A binder at this site on 3-dehydroquinate dehydratase had two kinds of chemistry to satisfy. The edge of a β-strand offered backbone groups that needed well-aligned hydrogen-bond partners, while the neighbouring loops and helices presented nonpolar side chains among polar ones. Both had to be met by one small fold, here a minibinder of 63 residues.

Target sequence: MKRVMILNGPNLNMLGIREPHIYGTTTLAEVNASCEEAAAKLGLKLAFHQSNHEGVLVDLIQSARQDADAIVINPAGLSFTSVSIMDAIKTFEGPVLEVHISNIHARDEYHRHSKISFVATGVICGLGPFGYIAALHAIANMK

Starting binder: GEIHLAFTNFEEDDEDVVLERFEEWWKEFQDNGGKLSDEYFRRKNEELEKELRKLRAARRAAR

Predicted starting complex, target first:
Amino acid sequence: MKRVMILNGPNLNMLGIREPHIYGTTTLAEVNASCEEAAAKLGLKLAFHQSNHEGVLVDLIQSARQDADAIVINPAGLSFTSVSIMDAIKTFEGPVLEVHISNIHARDEYHRHSKISFVATGVICGLGPFGYIAALHAIANMK
Amino acid sequence: GEIHLAFTNFEEDDEDVVLERFEEWWKEFQDNGGKLSDEYFRRKNEELEKELRKLRAARRAAR
């Protein structure tokens, strides 16, 4: 049974409230519930976290070296600024799937340059909350 | 190599097709030892977006 750590960066605790024309009305709790339902069907075990703090996310990524087989990460705004998260991901030897609810490449130039994409195994963006589900399907089909 | 999936106009009725195609891409990615190019995935995204436009048009015409 593959163990998947799902990590959510700053402000994702406000999903469903802030900027619903961009991010929709689905809450992070609803995303978690959908992920657990998909994981049960896929035979995956999940750990689901959110933090507004870069260092907490770094610590969780480091702990994934022992506690997880794969990472799904939506780094939110830290995607574009965090060398620390990028460096933490480099220490993890399993697949890392970067997820964004919106299509970051179709927005402005600032949102086109995710640092995490340089070290991620793959990137999924523009599928809304379904991007998390697509990531779990990919992990379940990896050898 | 890095697998890449990006959309500007995703609809809920697209979910099953997107999953099916994405799983095919992952299988091919693994079968090639993770060495498929960025251009390969850019082309696959373009093909999938074209497929989705046709499916959405068919759904709207059937309503």
């Amino acid at each position: 049974m593959k163990r998947v750590m799902i990590l959510n960066g700053p402000n994702l605790n406000m999903l469903g409230i802030r900027e619903p024309h961009i991010y929709g009305t689905t809450t992070l709790a609803e995303v978690n519930a959908s992920c657990e339902e998909a994981a049960a069907k896929l035979g995956l075990k999940l750990a689901f976290h959110q933090s507004n703090h870069e260092g907490v996310l770094v610590d969780l990524i480091q702990s994934a070296r022992q506690d997880a087989d794969a990472i799904v990460i939506n780094p939110a705004g830290l995607s574009f600024t965090s060398v620390s998260i990028m460096d933490a991901i480099k220490t993890f030897e399993g697949p890392v799937l970067e997820v964004h609810i919106s299509n970051i490449h179709a927005r402005d130039e600032y949102h086109r340059h995710s640092k995490i994409s340089f070290v991620a195994t793959g990137v999924i963006c523009g599928l809304g909350p379904f991007g998390y589900i697509a990531a779990l399907h990919a992990i379940a089909n990896m050898k | 190599g890095e697998i890449h999936l990006a959309f500007t106009n995703f609809e809920e009725d697209d979910e099953d097709v997107v999953l099916e195609r994405f799983e095919e891409w992952w299988k091919e990615f693994q079968d090639n030892g993770g060495k498929l190019s960025d251009e390969y995935f850019r082309r696959k995204n373009e093909e999938l977006e074209k497929e989705l436009r046709k499916l959405r048009a068919a759904r709207r015409a059937a309503r």

All structures and changes in binding described here were computed, and none was measured.

In the starting model, the binder's first strand lay alongside the target's, with binder Ile3, Leu5 and Phe7 making backbone hydrogen bonds to target Thr121, Val123 and Cys125. The binder's first helix covered the target helix bearing Phe130, Ala134, His137 and Ala138. Each mutant carried one swap in the binder and was compared with the parent, meaning the best design at that point.

## Mutant 1: Phe7Val

Phe7, in the binder's strand, rested against target Leu127 and hydrogen-bonded through its backbone to target Asn103 and Cys125. With valine there, predicted binding was weaker, and the parent was kept. The mutant could not be placed reliably on the target. Valine generally suits strands, so the loss may have reflected its shorter reach in this parent, but there were no contacts to confirm that.

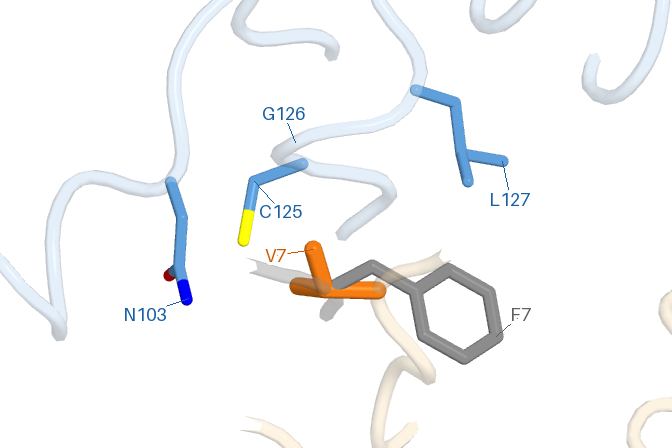
Phe7Val, with the old side chain in gray, the new one in orange, and target Asn103, Cys125, Gly126 and Leu127 in blue. Only one of the repeated predictions is pictured each time, with dashes for its possible hydrogen bonds; the description keeps to bonds found in a majority of the models.

## Mutant 2: Phe10Tyr

This swap added a hydroxyl to Phe10, a binder loop residue lying against target Leu127 and Phe130. It was predicted to be damaging and was dropped. No trustworthy arrangement of the complex emerged. One possible cause was the cost of stripping water from a hydroxyl in nonpolar surroundings.

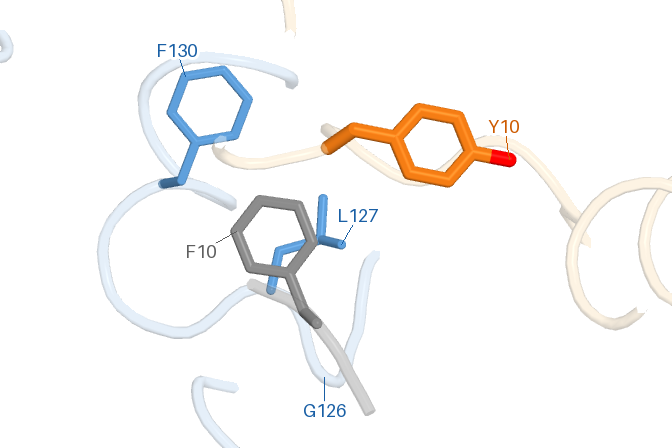
Phe10Tyr beside target Gly126, Leu127 and Phe130.

## Mutant 3: Ala6Ser

Serine replaced Ala6, a strand residue that only grazed target Asn103, His105 and Cys125. Predicted binding was essentially unchanged, so alanine stayed. The serine hydrogen-bonded to target Asn103, and binder Asp31 gained a salt bridge to target Lys143, but binder His4 lost its hydrogen bond to target His105. These polar gains and losses may have cancelled.

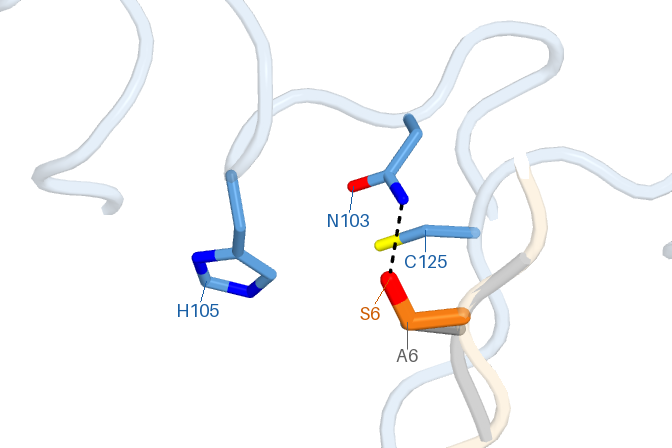
Ala6Ser with target Asn103, His105 and Cys125.

## Mutant 4: Phe10Leu

The ring of binder Phe10, in contact with target Leu127 and Phe130, was exchanged for leucine's branched chain. The swap was predicted to be tolerated, without a gain, and was not carried forward. Leucine reached both target residues. Elsewhere, binder Glu23 settled against target His137, while binder Thr8 and Val18 lost their packing with target Asn103 and Leu127, respectively. Position 10 seemed to need nonpolar character more than an aromatic ring.

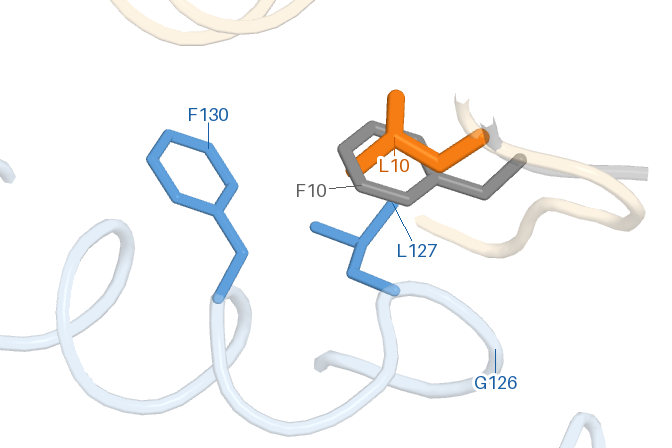
Phe10Leu near target Gly126, Leu127 and Phe130.

## Mutant 5: Phe29Asn

Phe29, in the binder's first helix, had no lasting contact with the target and was changed to asparagine. The mutant was predicted to bind worse and was set aside. Its position on the target was uncertain, and interface contacts did not explain the loss. Phenylalanine may have supported the binder's own fold in a way that a small polar residue could not.

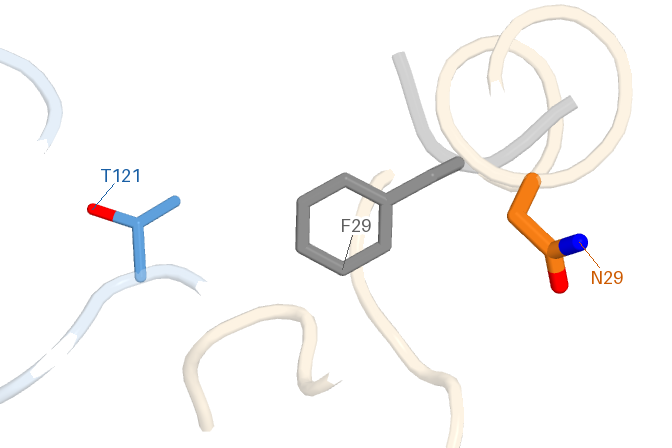
Phe29Asn shown with target Thr121.

## Mutant 6: Phe22Arg

Arginine took the place of Phe22, which reached from the binder's helix to target Ile124, Ala134 and Ala138. The swap was predicted to destabilize the complex severely, and the parent stood. No dependable bound structure was obtained. The ring had covered a nonpolar patch between the target's strand and helix, where a buried charge would probably have found no partner.

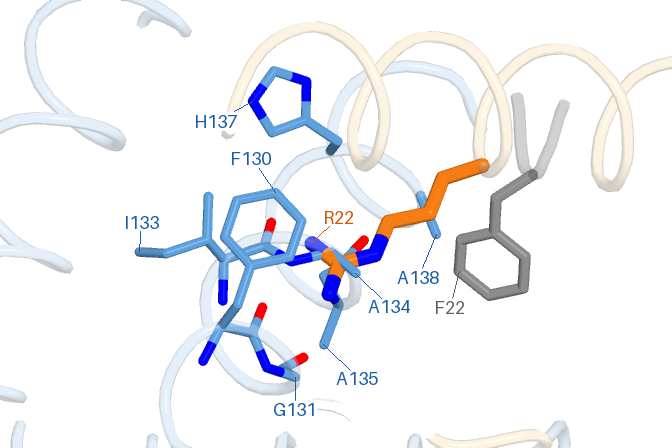
Phe22Arg among target residues including Phe130, Ala134, His137 and Ala138.

## Mutant 7: Glu15Asp

Glu15, early in the binder's helix, leaned on target Phe130. Aspartate kept the charge on a chain one methylene shorter. Predicted binding was reduced, and glutamate was retained. The mutant had no well-defined placement. Glutamate's extra carbon may have supplied the contact with the ring, and aspartate's lower preference for helices could also have mattered.

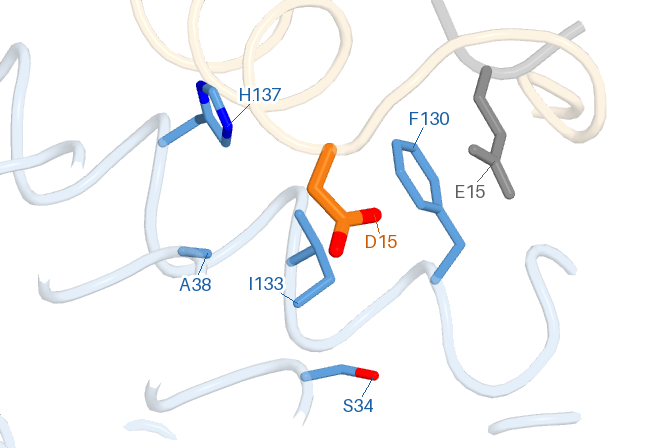
Glu15Asp with target Ser34, Ala38, Phe130, Ile133 and His137.

## Mutant 8: Glu2Arg

This swap reversed the charge of Glu2, near the binder's amino terminus, which only brushed target Ser117 and the stretch from Ala120 to Val123. Predicted binding was much stronger, and the mutant became the parent. Arg2 hydrogen-bonded to the backbone of target Phe118 and Ala120 and lay against target Thr121. The likely reason was that arginine's long side chain could donate hydrogen bonds to backbone carbonyls, which a carboxylate cannot do.

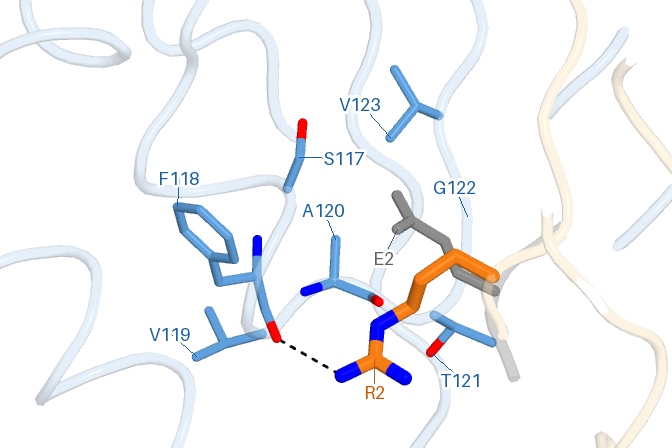
Glu2Arg alongside the target segment from Ser117 to Val123.

## Mutant 9: Glu23Leu

In the binder's helix, Glu23 touched target His137 and hydrogen-bonded to it. Replacing it with leucine was predicted to be highly advantageous, and Leu23 joined Arg2 in the parent. The hydrogen bond was gone, but leucine fitted against both His137 and Ala138 of the target. It probably extended the helix's nonpolar face, a better bargain than a polar contact that had to compete with water.

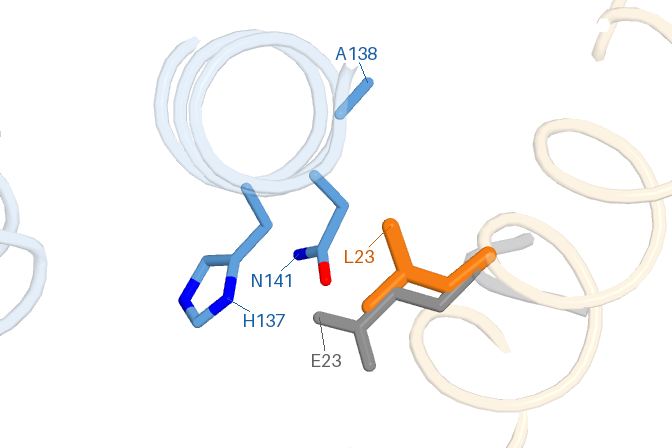
Glu23Leu next to target His137, Ala138 and Asn141.

## Mutant 10: Leu19Lys

Leu19, a helical turn away, sat against target Phe130, Ala134 and His137 and was swapped for lysine. This mutant was predicted to bind far worse and was discarded. Of the three contacts, lysine kept only Phe130. Its unbranched chain and charged tip were probably a poor match for the largely nonpolar space that leucine had filled.

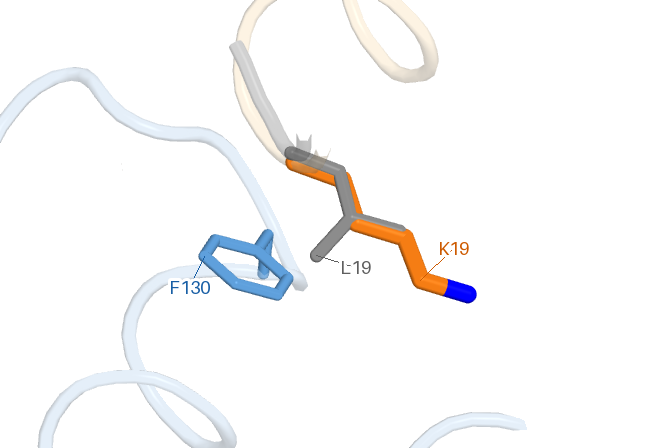
Leu19Lys shown with target Phe130.

## Mutant 11: Phe10Leu

Leucine again replaced binder Phe10, which still met target Leu127 and Phe130 in the parent carrying Arg2 and Leu23. Predicted binding stayed about the same, and phenylalanine remained. Leucine preserved both contacts, supporting the inference that either nonpolar side chain could cover this patch.

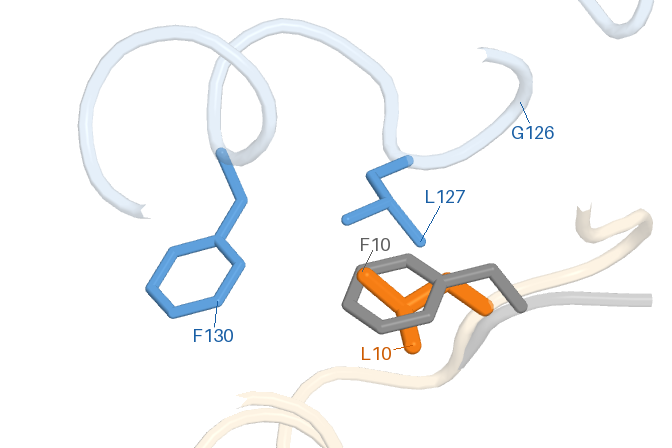
Phe10Leu beside target Gly126, Leu127 and Phe130.

## Mutant 12: Phe29Leu

In this parent, binder Phe29 made only glancing contact with target Thr121. A swap to leucine was predicted to be damaging and was not kept. Leu29 had no persistent target contact. Binder Trp26 gained packing with target Met142, but binder Gln30 lost its hydrogen bonds to the backbone of target Asn141 and Lys143. Taken with the asparagine result, this suggested that the large ring helped position this end of the helix.

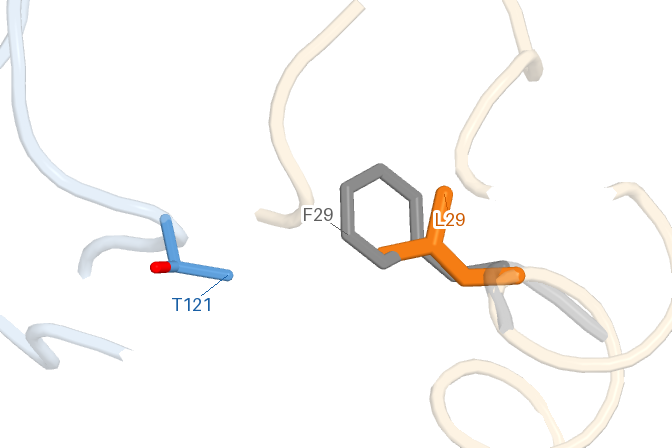
Phe29Leu with target Thr121.

## Mutant 13: Trp26Leu

Trp26, in the binder's helix, spanned target Leu97, Thr121, Ala138 and Asn141 and hydrogen-bonded to the backbone of Ala138. With leucine in its place, predicted binding was weaker, so tryptophan stayed. Leucine touched target Ala138, Asn141 and Met142, and binder His4 gained contact with target His105. The loss probably arose because leucine could neither reach the target's strands at Leu97 and Thr121 nor replace the indole's hydrogen bond.

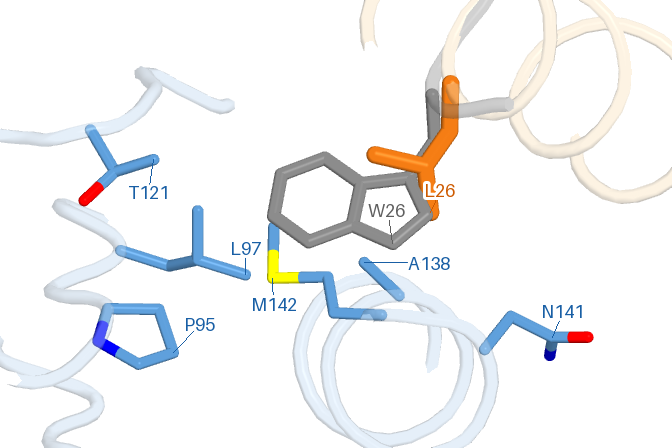
Trp26Leu among target Pro95, Leu97, Thr121, Ala138, Asn141 and Met142.

## Mutant 14: Phe7Ile

Isoleucine replaced binder Phe7, which in this parent paired with the backbone of target Cys125 and touched target Leu127. Predicted binding was improved, and Ile7 was carried forward with Arg2 and Leu23. It kept both contacts and added a hydrogen bond from its backbone to target Asn103, although binder Leu5 lost contact with target Leu127. A β-branched residue may have steadied the strand. Branching alone could not be the explanation, however, since valine is also β-branched and had fared worse in the starting design.

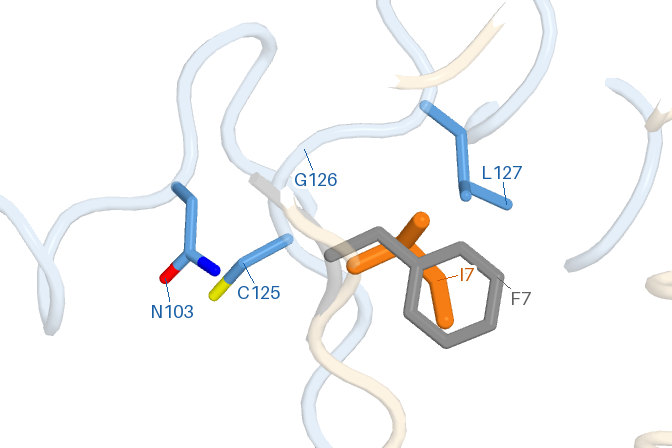
Phe7Ile with target Asn103, Cys125, Gly126 and Leu127.

## Mutant 15: Thr8Asn

Thr8, in the loop after the binder's strand, scarcely reached target Asn103. Asparagine was predicted to be tolerated there, with no clear benefit, and the parent was unchanged. Asn8 hydrogen-bonded to target Asn103 while the backbone of binder Ile7 lost its bond to the same residue. One hydrogen bond had apparently been traded for another.

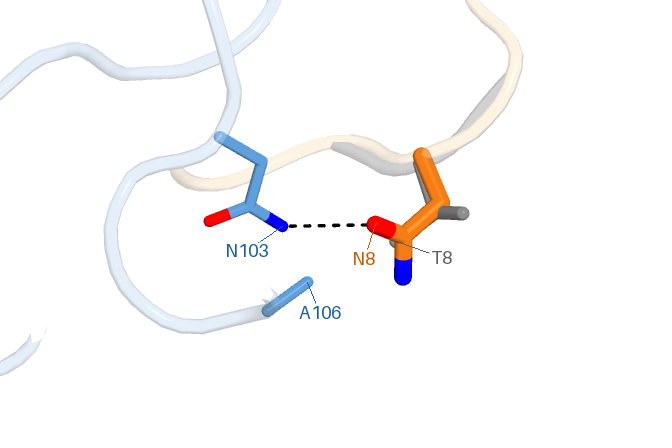
Thr8Asn near target Asn103 and Ala106.

## Mutant 16: Leu19Trp

Binder Leu19, seated against target Phe130, Ala134 and His137, was changed to tryptophan. Predicted binding was sharply reduced, and leucine was kept. Tryptophan touched the same three residues, and binder Leu5 gained contact with target Ile124, but binder Leu23 lost its packing with target His137 and Ala138. The bulky ring probably propped the next helical turn away from the target. Together with the lysine result, this suggested that both size and polarity mattered here.

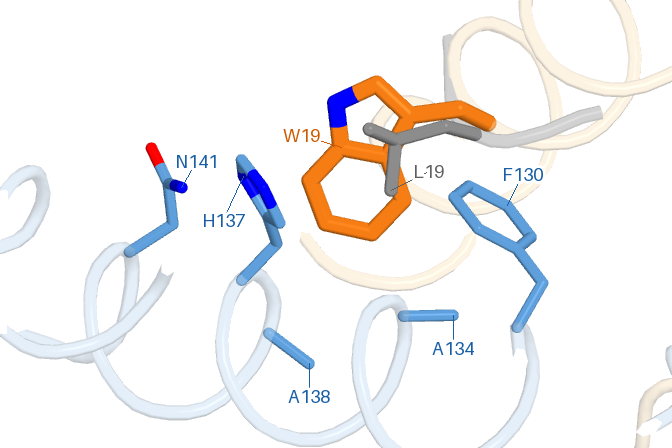
Leu19Trp with target Phe130, Ala134, His137, Ala138 and Asn141.

## Mutant 17: Ile7Thr

Binder Ile7 lay against target Leu127, its backbone bonded to target Asn103 and Cys125. It was swapped for threonine, also β-branched but smaller and polar. Predicted binding was effectively unchanged, and isoleucine stayed. Threonine held all those contacts and added a hydrogen bond to the backbone of target Gly126. Binder Leu5 regained target Leu127, while binder His4 lost target Val123. The new bond may have offset the smaller nonpolar surface, an option that valine lacked, though valine was tested in a different parent.

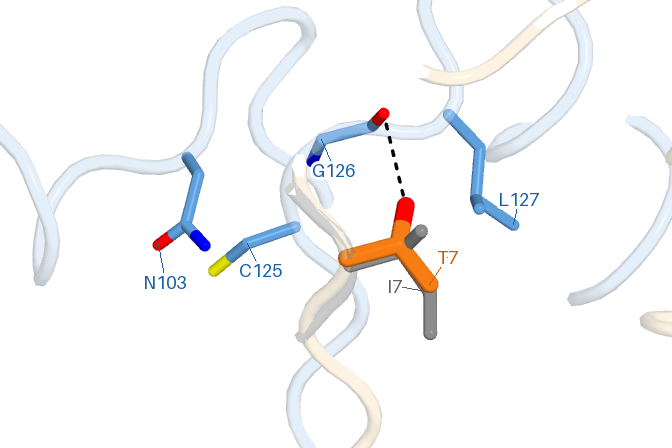
Ile7Thr beside target Asn103, Cys125, Gly126 and Leu127.

## What the predictions favored

The best design of the series carried Glu2Arg, Phe7Ile and Glu23Leu. It was predicted to bind far better than the starting design, and its interface was modelled with confidence.

Its sequence: GRIHLAITNFEEDDEDVVLERFLEWWKEFQDNGGKLSDEYFRRKNEELEKELRKLRAARRAAR

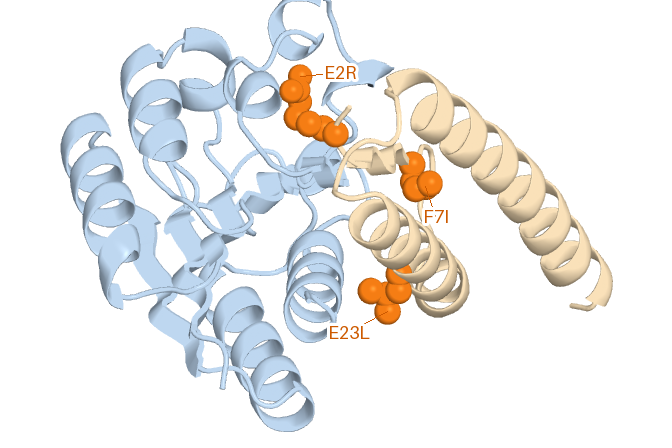
The whole final complex, with the target in pale blue, the binder in pale orange, and the side chains that differ from the start as orange spheres.

The predictions favored a binder strand paired with the target's edge from Thr121 to Cys125, through the backbone of binder positions 3, 5 and 7. At position 7, isoleucine and threonine served about equally. Ahead of the strand, position 2 did far better with arginine as a donor to the target's backbone, reaching Ser117 and Phe118 in the final model. After it, position 10 accepted phenylalanine or leucine against target Leu127 and Phe130.

Along the binder's helix, the models preferred a fitted, mostly nonpolar face: glutamate's longer chain at 15 against target Phe130, leucines at 19 and 23 around target His137, phenylalanine at 22 over target Ile124, Ala134 and Ala138, and tryptophan at 26 reaching target Leu97. Binder Gln30 and Asp31 added polar contacts at the end of the target chain, though neither was varied. Phenylalanine was favored at 29 despite its slight contact, probably for structural support.

The predictions argued most strongly against positive charge at binder positions 19 and 22 and excess bulk at 19. They also disfavored valine at 7 in the starting design, tyrosine at 10, and the smaller side chains tried at 15, 26 and 29. New hydrogen bonds from positions 6 or 8 to target Asn103 each came with the loss of another bond and brought no predicted gain.